# Substitutions in a minibinder against a ricin B lectin domain protein

The target was a ricin B lectin domain-containing protein from Micromonosporaceae. None of these binders was made or assayed; all structures and binding outcomes are predictions.

Target sequence: MRRNKAVRRAVTVVLAAAATVVATQAPAQAAPVIVKTTPLINLNTYELGKTKVMAVLNASTGNTAPMIQAPWTDDAPDNDWIVVEKESTANVYRLKPLHTYSPDGNVHNDKCLAVKNADGGNNIPIVNATCTYDDTDNDVWFMEWIKLDAQRGTYQIRNQMTKKCITTKNAATDNAPLITFDCNGGHNGYWNYGQV

Starting design: MSEDEELIQKWLELAEEAGFSEEQRKELEILLRALMAEGYQEQARAYYEAAENAEDPKDAIYDFVNFVPFEGLLEDSEAYKEAMA

The 85-residue helical binder made most of its contacts through helix 4. Its Phe20, Gln24, Ile61, Tyr62 and Val65 surrounded target Trp145, while Glu27, in helix 2, hydrogen-bonded to that tryptophan. Binder Asp59, Asp63 and Asn66 made polar contacts around target Lys86, Asn91 and Tyr93. Binder Phe70 lay against target Leu148, Tyr155 and Tyr193, and helix 5 covered the target loop around Ala150. This design was the first lead.

Below, residues are the binder's unless marked as the target's.

## 1. Glu27Ala and Asp63Glu

For this mutant, we expected weaker binding than the current lead's. Ala27 gave up the salt bridge to target Lys147 and the hydrogen bonds to target Trp145 and Leu148. Glu63 still paired with target Lys86 but lost the hydrogen bond to target Tyr93. Either loss could have mattered, and neither change was kept.

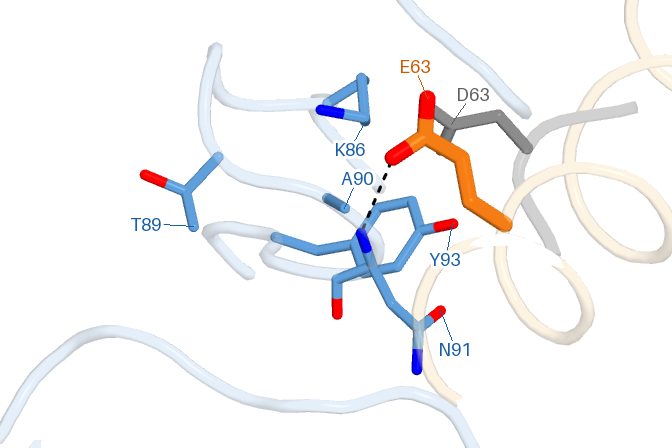
Asp63Glu beside target Lys86, Asn91 and Tyr93, with the old side chain gray, the new one orange and target residues blue. Dashes in these pictures mark polar contacts in a single prediction; a bond that most other predictions lack is treated as absent in the text.

## 2. Tyr62Lys, Glu71Pro and Glu75Asp

With these changes, the binder was predicted to bind far less readily, and no reliable pose emerged. Tyr62 had rested on target Asn91, Glu144 and Trp145, Glu71 on target Leu15 and Val35, and Glu75 had only grazed target Arg8. Losing the ring or putting proline into helix 4 may have been responsible.

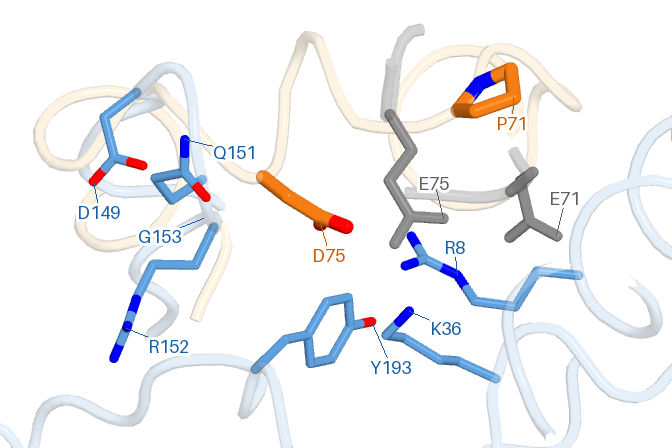
Glu71Pro and Glu75Asp laid onto the lead's pose, near target Arg8, Lys36 and Arg152.

## 3. Glu49Val, Val65Gln and Glu71Val

The modelled complex bearing these changes was far looser than the current lead's, with no trustworthy placement. Glu49, in helix 3, had made no lasting contact, whereas Val65 had touched target Trp145 and Leu148. A polar glutamine may suit that hydrophobic patch poorly, though the valines could also have contributed.

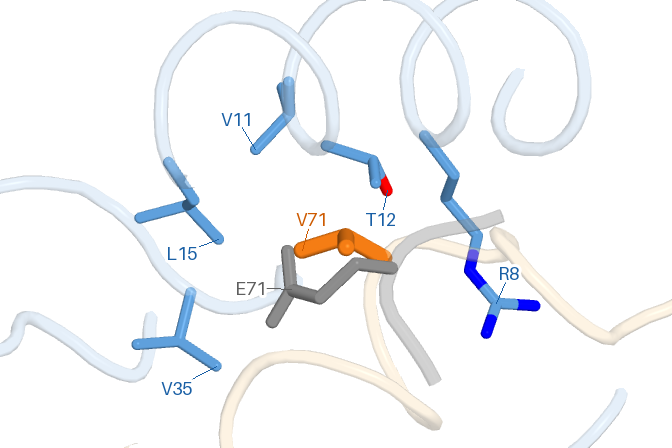
Glu71Val laid onto the lead's pose, near target Thr12, Leu15 and Val35.

## 4. Glu27Phe and Tyr80Arg

We expected this mutant to bind more weakly than the current lead. Phe27 reached target Leu148 but could not replace the glutamate's hydrogen bonds or salt bridge. In helix 5, Arg80 only brushed target Ala150 and lost the tyrosine's hydrogen bond to the backbone of target Asp149. New contacts from Tyr40 and Gln43 apparently did not compensate.

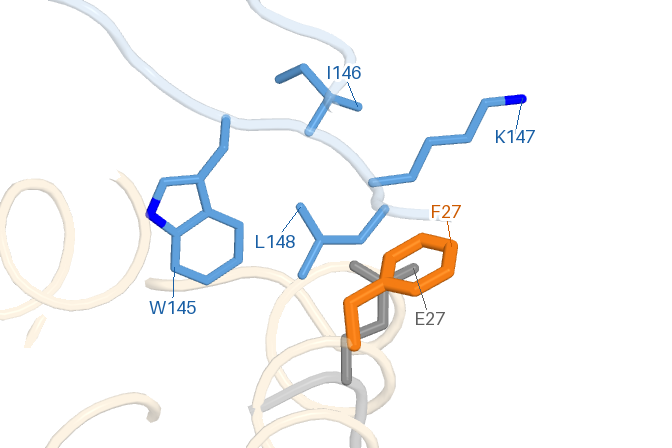
Glu27Phe beside target Trp145, Lys147 and Leu148.

## 5. Asp63Trp and Lys81Val

This binder was predicted to engage the target far less readily and could not be placed with confidence. Lys81 had scarcely met target Ala150, but Asp63 had bonded to target Lys86, Asn91 and Tyr93. A bulky, uncharged ring in that polar site seemed the likelier cause.

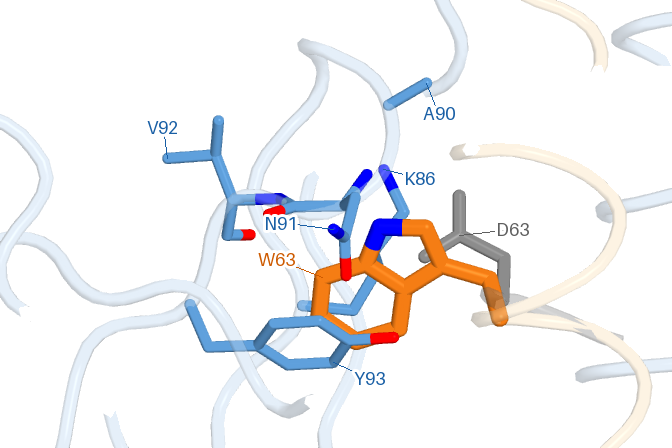
Asp63Trp laid onto the lead's pose, near target Lys86, Asn91 and Tyr93.

## 6. Phe70Lys and Glu71Lys

The complex with both lysines was computed to be looser than the current lead's. Lys70 hydrogen-bonded to target Tyr155 and touched target Val35 and Tyr193, but left target Leu148, Arg152 and Gly153. Lys71 moved from target Leu15 and Val35 to target Val33. A flexible, charged chain may have been a poor substitute for phenylalanine among aromatic neighbours.

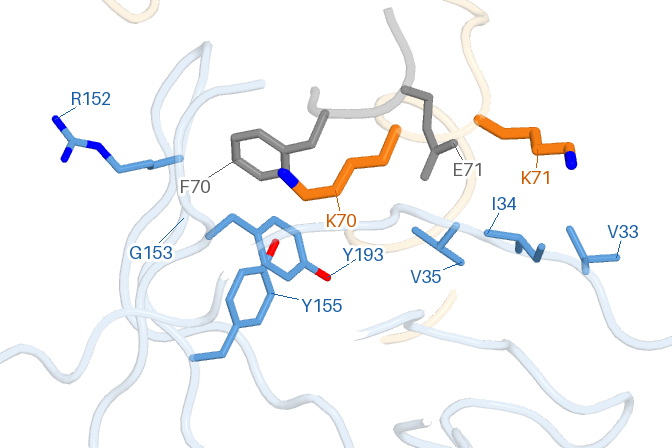
Phe70Lys and Glu71Lys near target Val33, Val35, Tyr155 and Tyr193.

## 7. Val65Ile and Glu71Arg

Here we expected far weaker binding than the current lead's, and no dependable pose was found. The larger isoleucine might have crowded target Trp145 and Leu148, or the charge reversal at position 71 might have been unfavorable. The contacts could not decide between them.

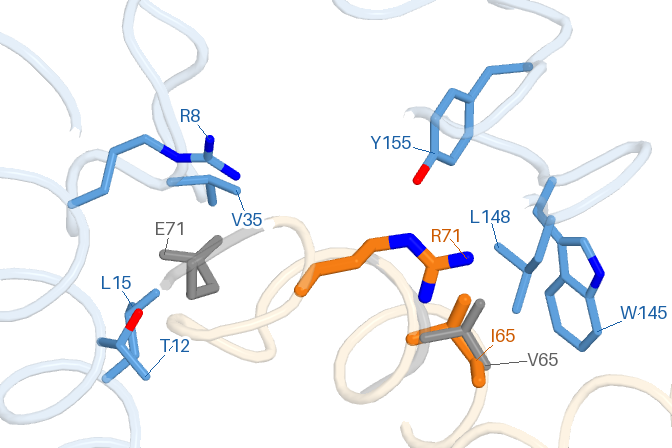
Val65Ile and Glu71Arg laid onto the lead's pose, near target Arg8, Val35, Trp145 and Leu148.

## 8. Phe70Tyr, Asp76Ser and Met84Ala

So changed, the binder was predicted to bind far less readily, and its pose was uncertain. Ser76 lacked the charge that had paired with target Lys5, and Ala84 lacked the long chain that had covered target Leu148, Asp149 and Ala150. Tyr70 added a hydroxyl to an already well-packed ring. Any of these could have contributed.

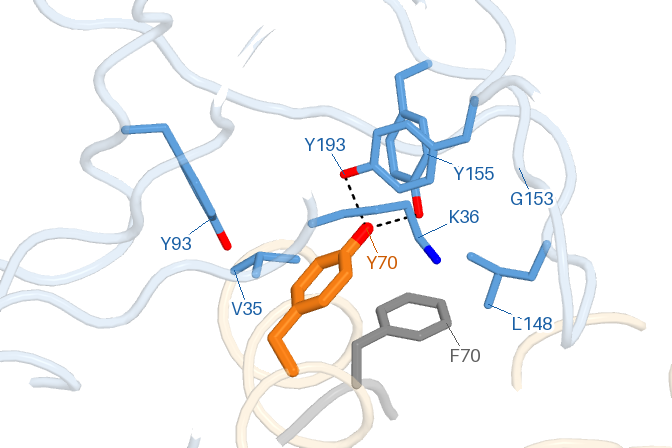
Phe70Tyr among target Tyr93, Leu148, Tyr155 and Tyr193.

## 9. Ala60Gly and Leu73Val

The modelled complex was far tighter than the current lead's, and this mutant took the lead. Position 60, in helix 4, only grazed target Ala90 before and after. In the loop after that helix, Val73 lost leucine's contact with target Thr12. The binder shifted and Glu71 left target Val35, but these contacts did not explain the gain.

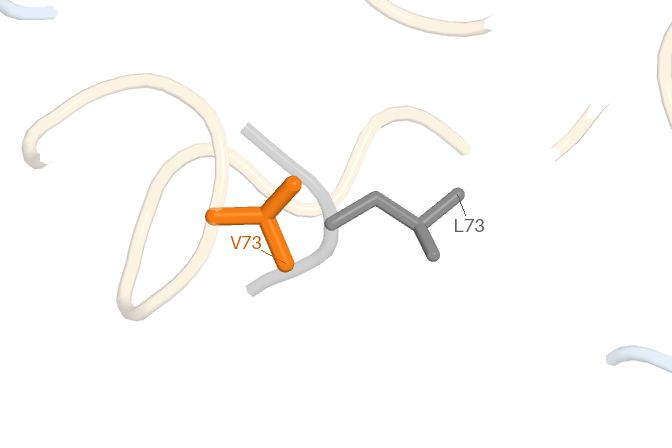
Leu73Val, with the old binder laid onto the new pose and no target residue close enough to draw.

## 10. Phe70Asn and Tyr80Trp

For this pair, expected binding was weaker than the current lead's. Phe70 had lain on target Leu148, Gln151 and Arg152, whereas Asn70 met target Val35, Lys36 and Tyr193. Trp80 stayed on target Ala150, hydrogen-bonding to its backbone instead of that of target Asp149. Reduced hydrophobic surface at position 70 was a plausible cause.

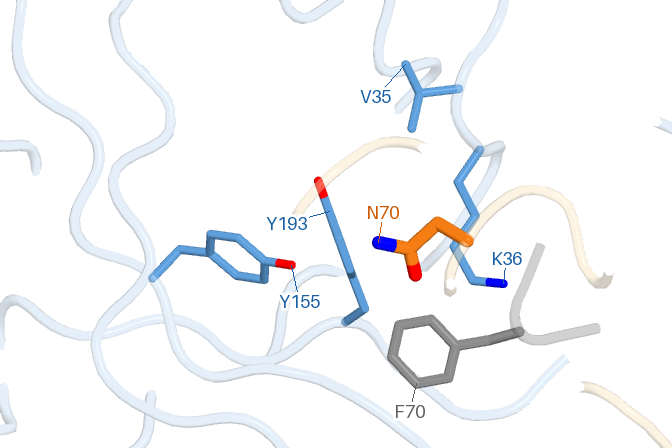
Phe70Asn near target Val35, Lys36 and Tyr193, with the old binder laid onto the new pose.

## 11. Glu27Tyr and Tyr80Leu

This binder was predicted to bind far less readily than the current lead. Tyr27 lay along target Trp145, Lys147 and Leu148 without the glutamate's hydrogen bonds. Leu80 lost both the packing on target Ala150 and the bond to the backbone of target Asp149. Packing alone seemed unable to replace these polar links.

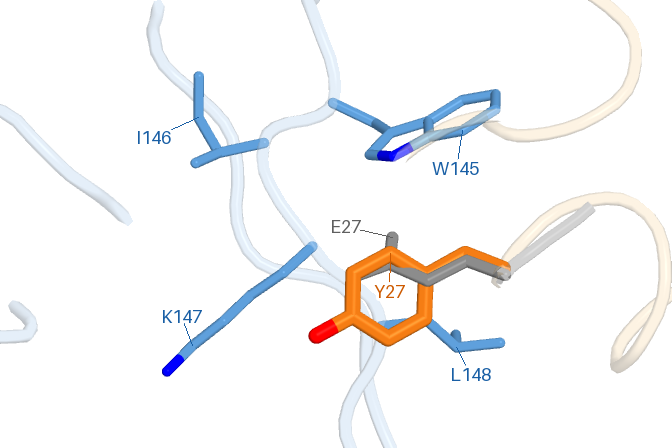
Glu27Tyr beside target Trp145, Lys147 and Leu148, with the old binder laid onto the new pose.

## 12. Arg25Ile and Pro69Leu

The complex was computed to be tighter than the current lead's, and both changes were carried forward. Position 25, in helix 2, stayed off the interface. Pro69 had made no stable contact, but Leu69 settled against target Leu148 and Tyr155, and removing proline may also have steadied helix 4. In the shifted pose, Asn66 gained hydrogen bonds to target Asn91 and Tyr155, and the Phe70 backbone bonded to target Lys36, while Asp59 left target Ala90 and Asn91. Leu69 offered the readier explanation but was not tested alone.

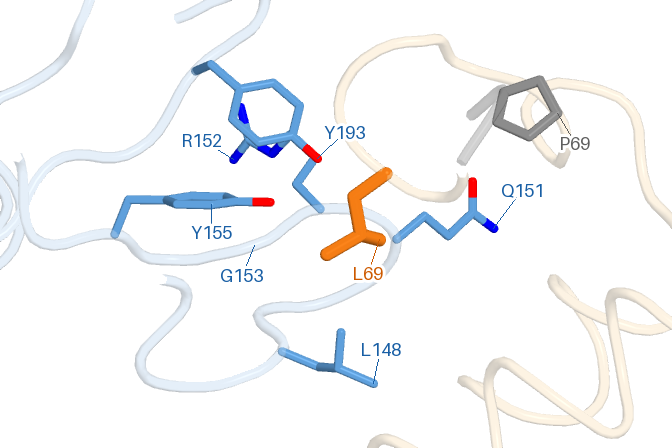
Pro69Leu near target Leu148 and Tyr155, with the old binder laid onto the new pose.

## 13. Glu27Asp and Glu71Gln

We expected binding on par with the current lead's, so the lead stood. The shorter Asp27 kept the hydrogen bond to the backbone of target Leu148 but no longer reached target Trp145 or Lys147. Gln71 traded packing on target Val35 for a bond to its backbone. Gains and losses may have balanced.

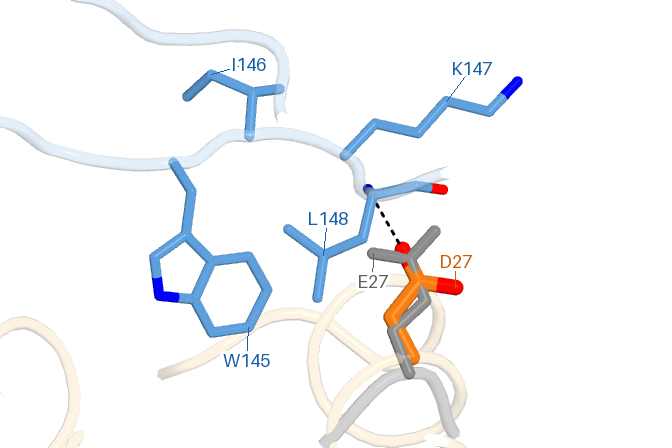
Glu27Asp beside target Trp145, Lys147 and Leu148.

## 14. Gln43Glu, Phe67Asn and Glu71Ser

With these changes, the binder was predicted to bind more readily, and it became the current lead. Position 43, in helix 3, had no persistent contact either way. Asn67 just brushed target Leu15 and Ala17, where Phe67 had by now lost its hold, and Ser71 let go of target Val35. The benefit may have been indirect: as the pose moved, Glu27 formed a salt bridge with target Lys147, Phe70 reached target Tyr93, and Tyr80 met target Ala150.

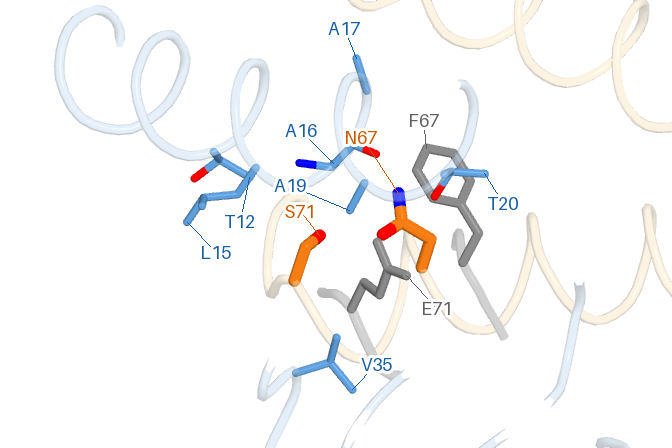
Phe67Asn and Glu71Ser near target Leu15, Ala17 and Val35.

## 15. Phe20Tyr and Lys81Leu

The modelled complex was looser than the current lead's. Tyr20, in a loop, still rested on target Trp145, and Leu81 on target Ala150. The pose moved, but the contacts gave no clear reason for the decline.

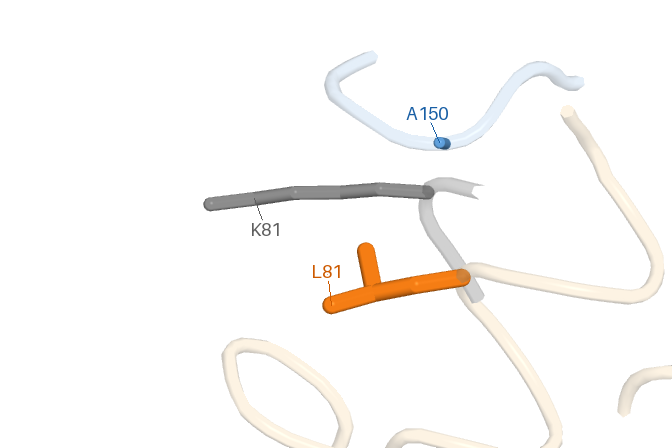
Lys81Leu beside target Ala150.

## 16. Asn67Tyr and Met84Tyr

Expected binding for this mutant matched the current lead's, and neither change was kept. Tyr67 found no steady partner, while Tyr84 covered target Leu148, Asp149 and Ala150 just as methionine had. That patch appeared to accept either large side chain.

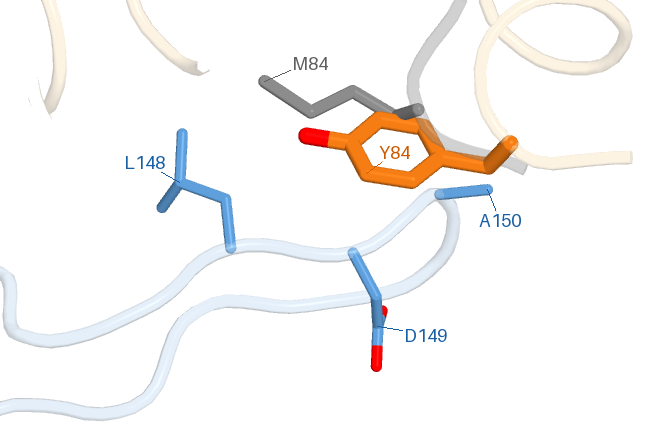
Met84Tyr beside target Leu148, Asp149 and Ala150.

## 17. Tyr62His and Phe70Tyr

This binder was predicted to bind far less readily than the current lead. His62 kept the tyrosine's neighbours and added a hydrogen bond to the backbone of target Trp145. Tyr70 hydrogen-bonded to target Tyr193 and reached target Val84, but lost target Val35, Met143 and Tyr155. The new bonds may not have repaid a smaller ring at position 62 or disturbed packing at 70.

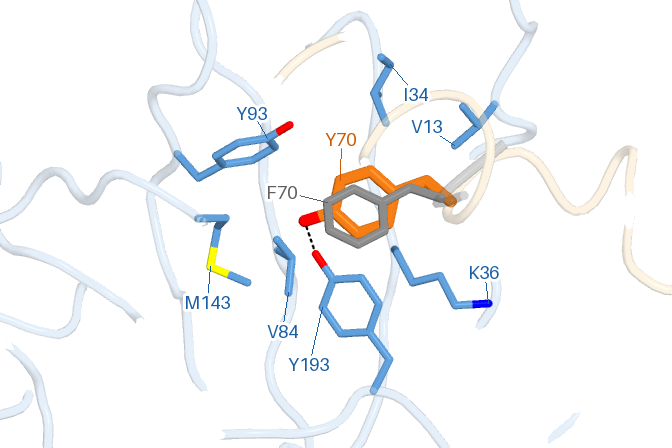
Phe70Tyr among target Lys36, Val84, Tyr93, Met143 and Tyr193.

## The final design

The best design was mutant 14, which carried Arg25Ile, Gln43Glu, Ala60Gly, Phe67Asn, Pro69Leu, Glu71Ser and Leu73Val. Its predicted binding was far stronger than the starting design's, and its interface was modelled with confidence.

Final sequence: MSEDEELIQKWLELAEEAGFSEEQIKELEILLRALMAEGYQEEARAYYEAAENAEDPKDGIYDFVNNVLFSGVLEDSEAYKEAMA

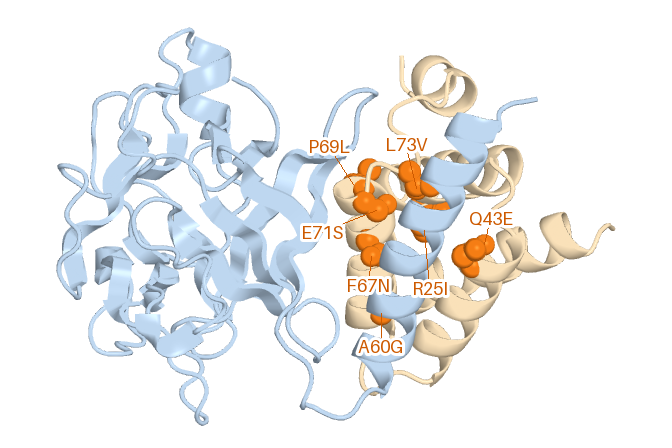
The final complex, with the target pale blue, the binder pale orange and side chains that differ from the start as orange spheres.

## What this target wants from a binder

Every mutant combined changes, so preferences at single positions are inferences.

The predictions favor a hydrophobic collar around target Trp145, built from Phe20, Ile61, Tyr62 and Val65. Beside it they favor an acid at position 27. Glutamate reached target Trp145, Lys147 and the Leu148 backbone, and aspartate was tolerated. Along helix 4, they favor Asp63 against target Lys86, Asn66 bonding to target Asn91, Tyr93 and Tyr155, Leu69 on target Leu148, and Phe70 among target Tyr93, Met143, Tyr155 and Tyr193. Tyr80 and a large residue at 84, methionine or tyrosine, suit the loop around target Ala150.

The predictions disfavor designs that remove the acid at 27, put bulk at 63, or replace Tyr62, Val65, Phe70 or Tyr80, even with close relatives. Serine and glutamine were acceptable at 71, whereas proline, valine and basic residues appeared there only in poorer mutants. Gly60 and Val73 together brought the largest predicted gain with almost no target contact, so the edges of the interface are also worth varying while its core is preserved.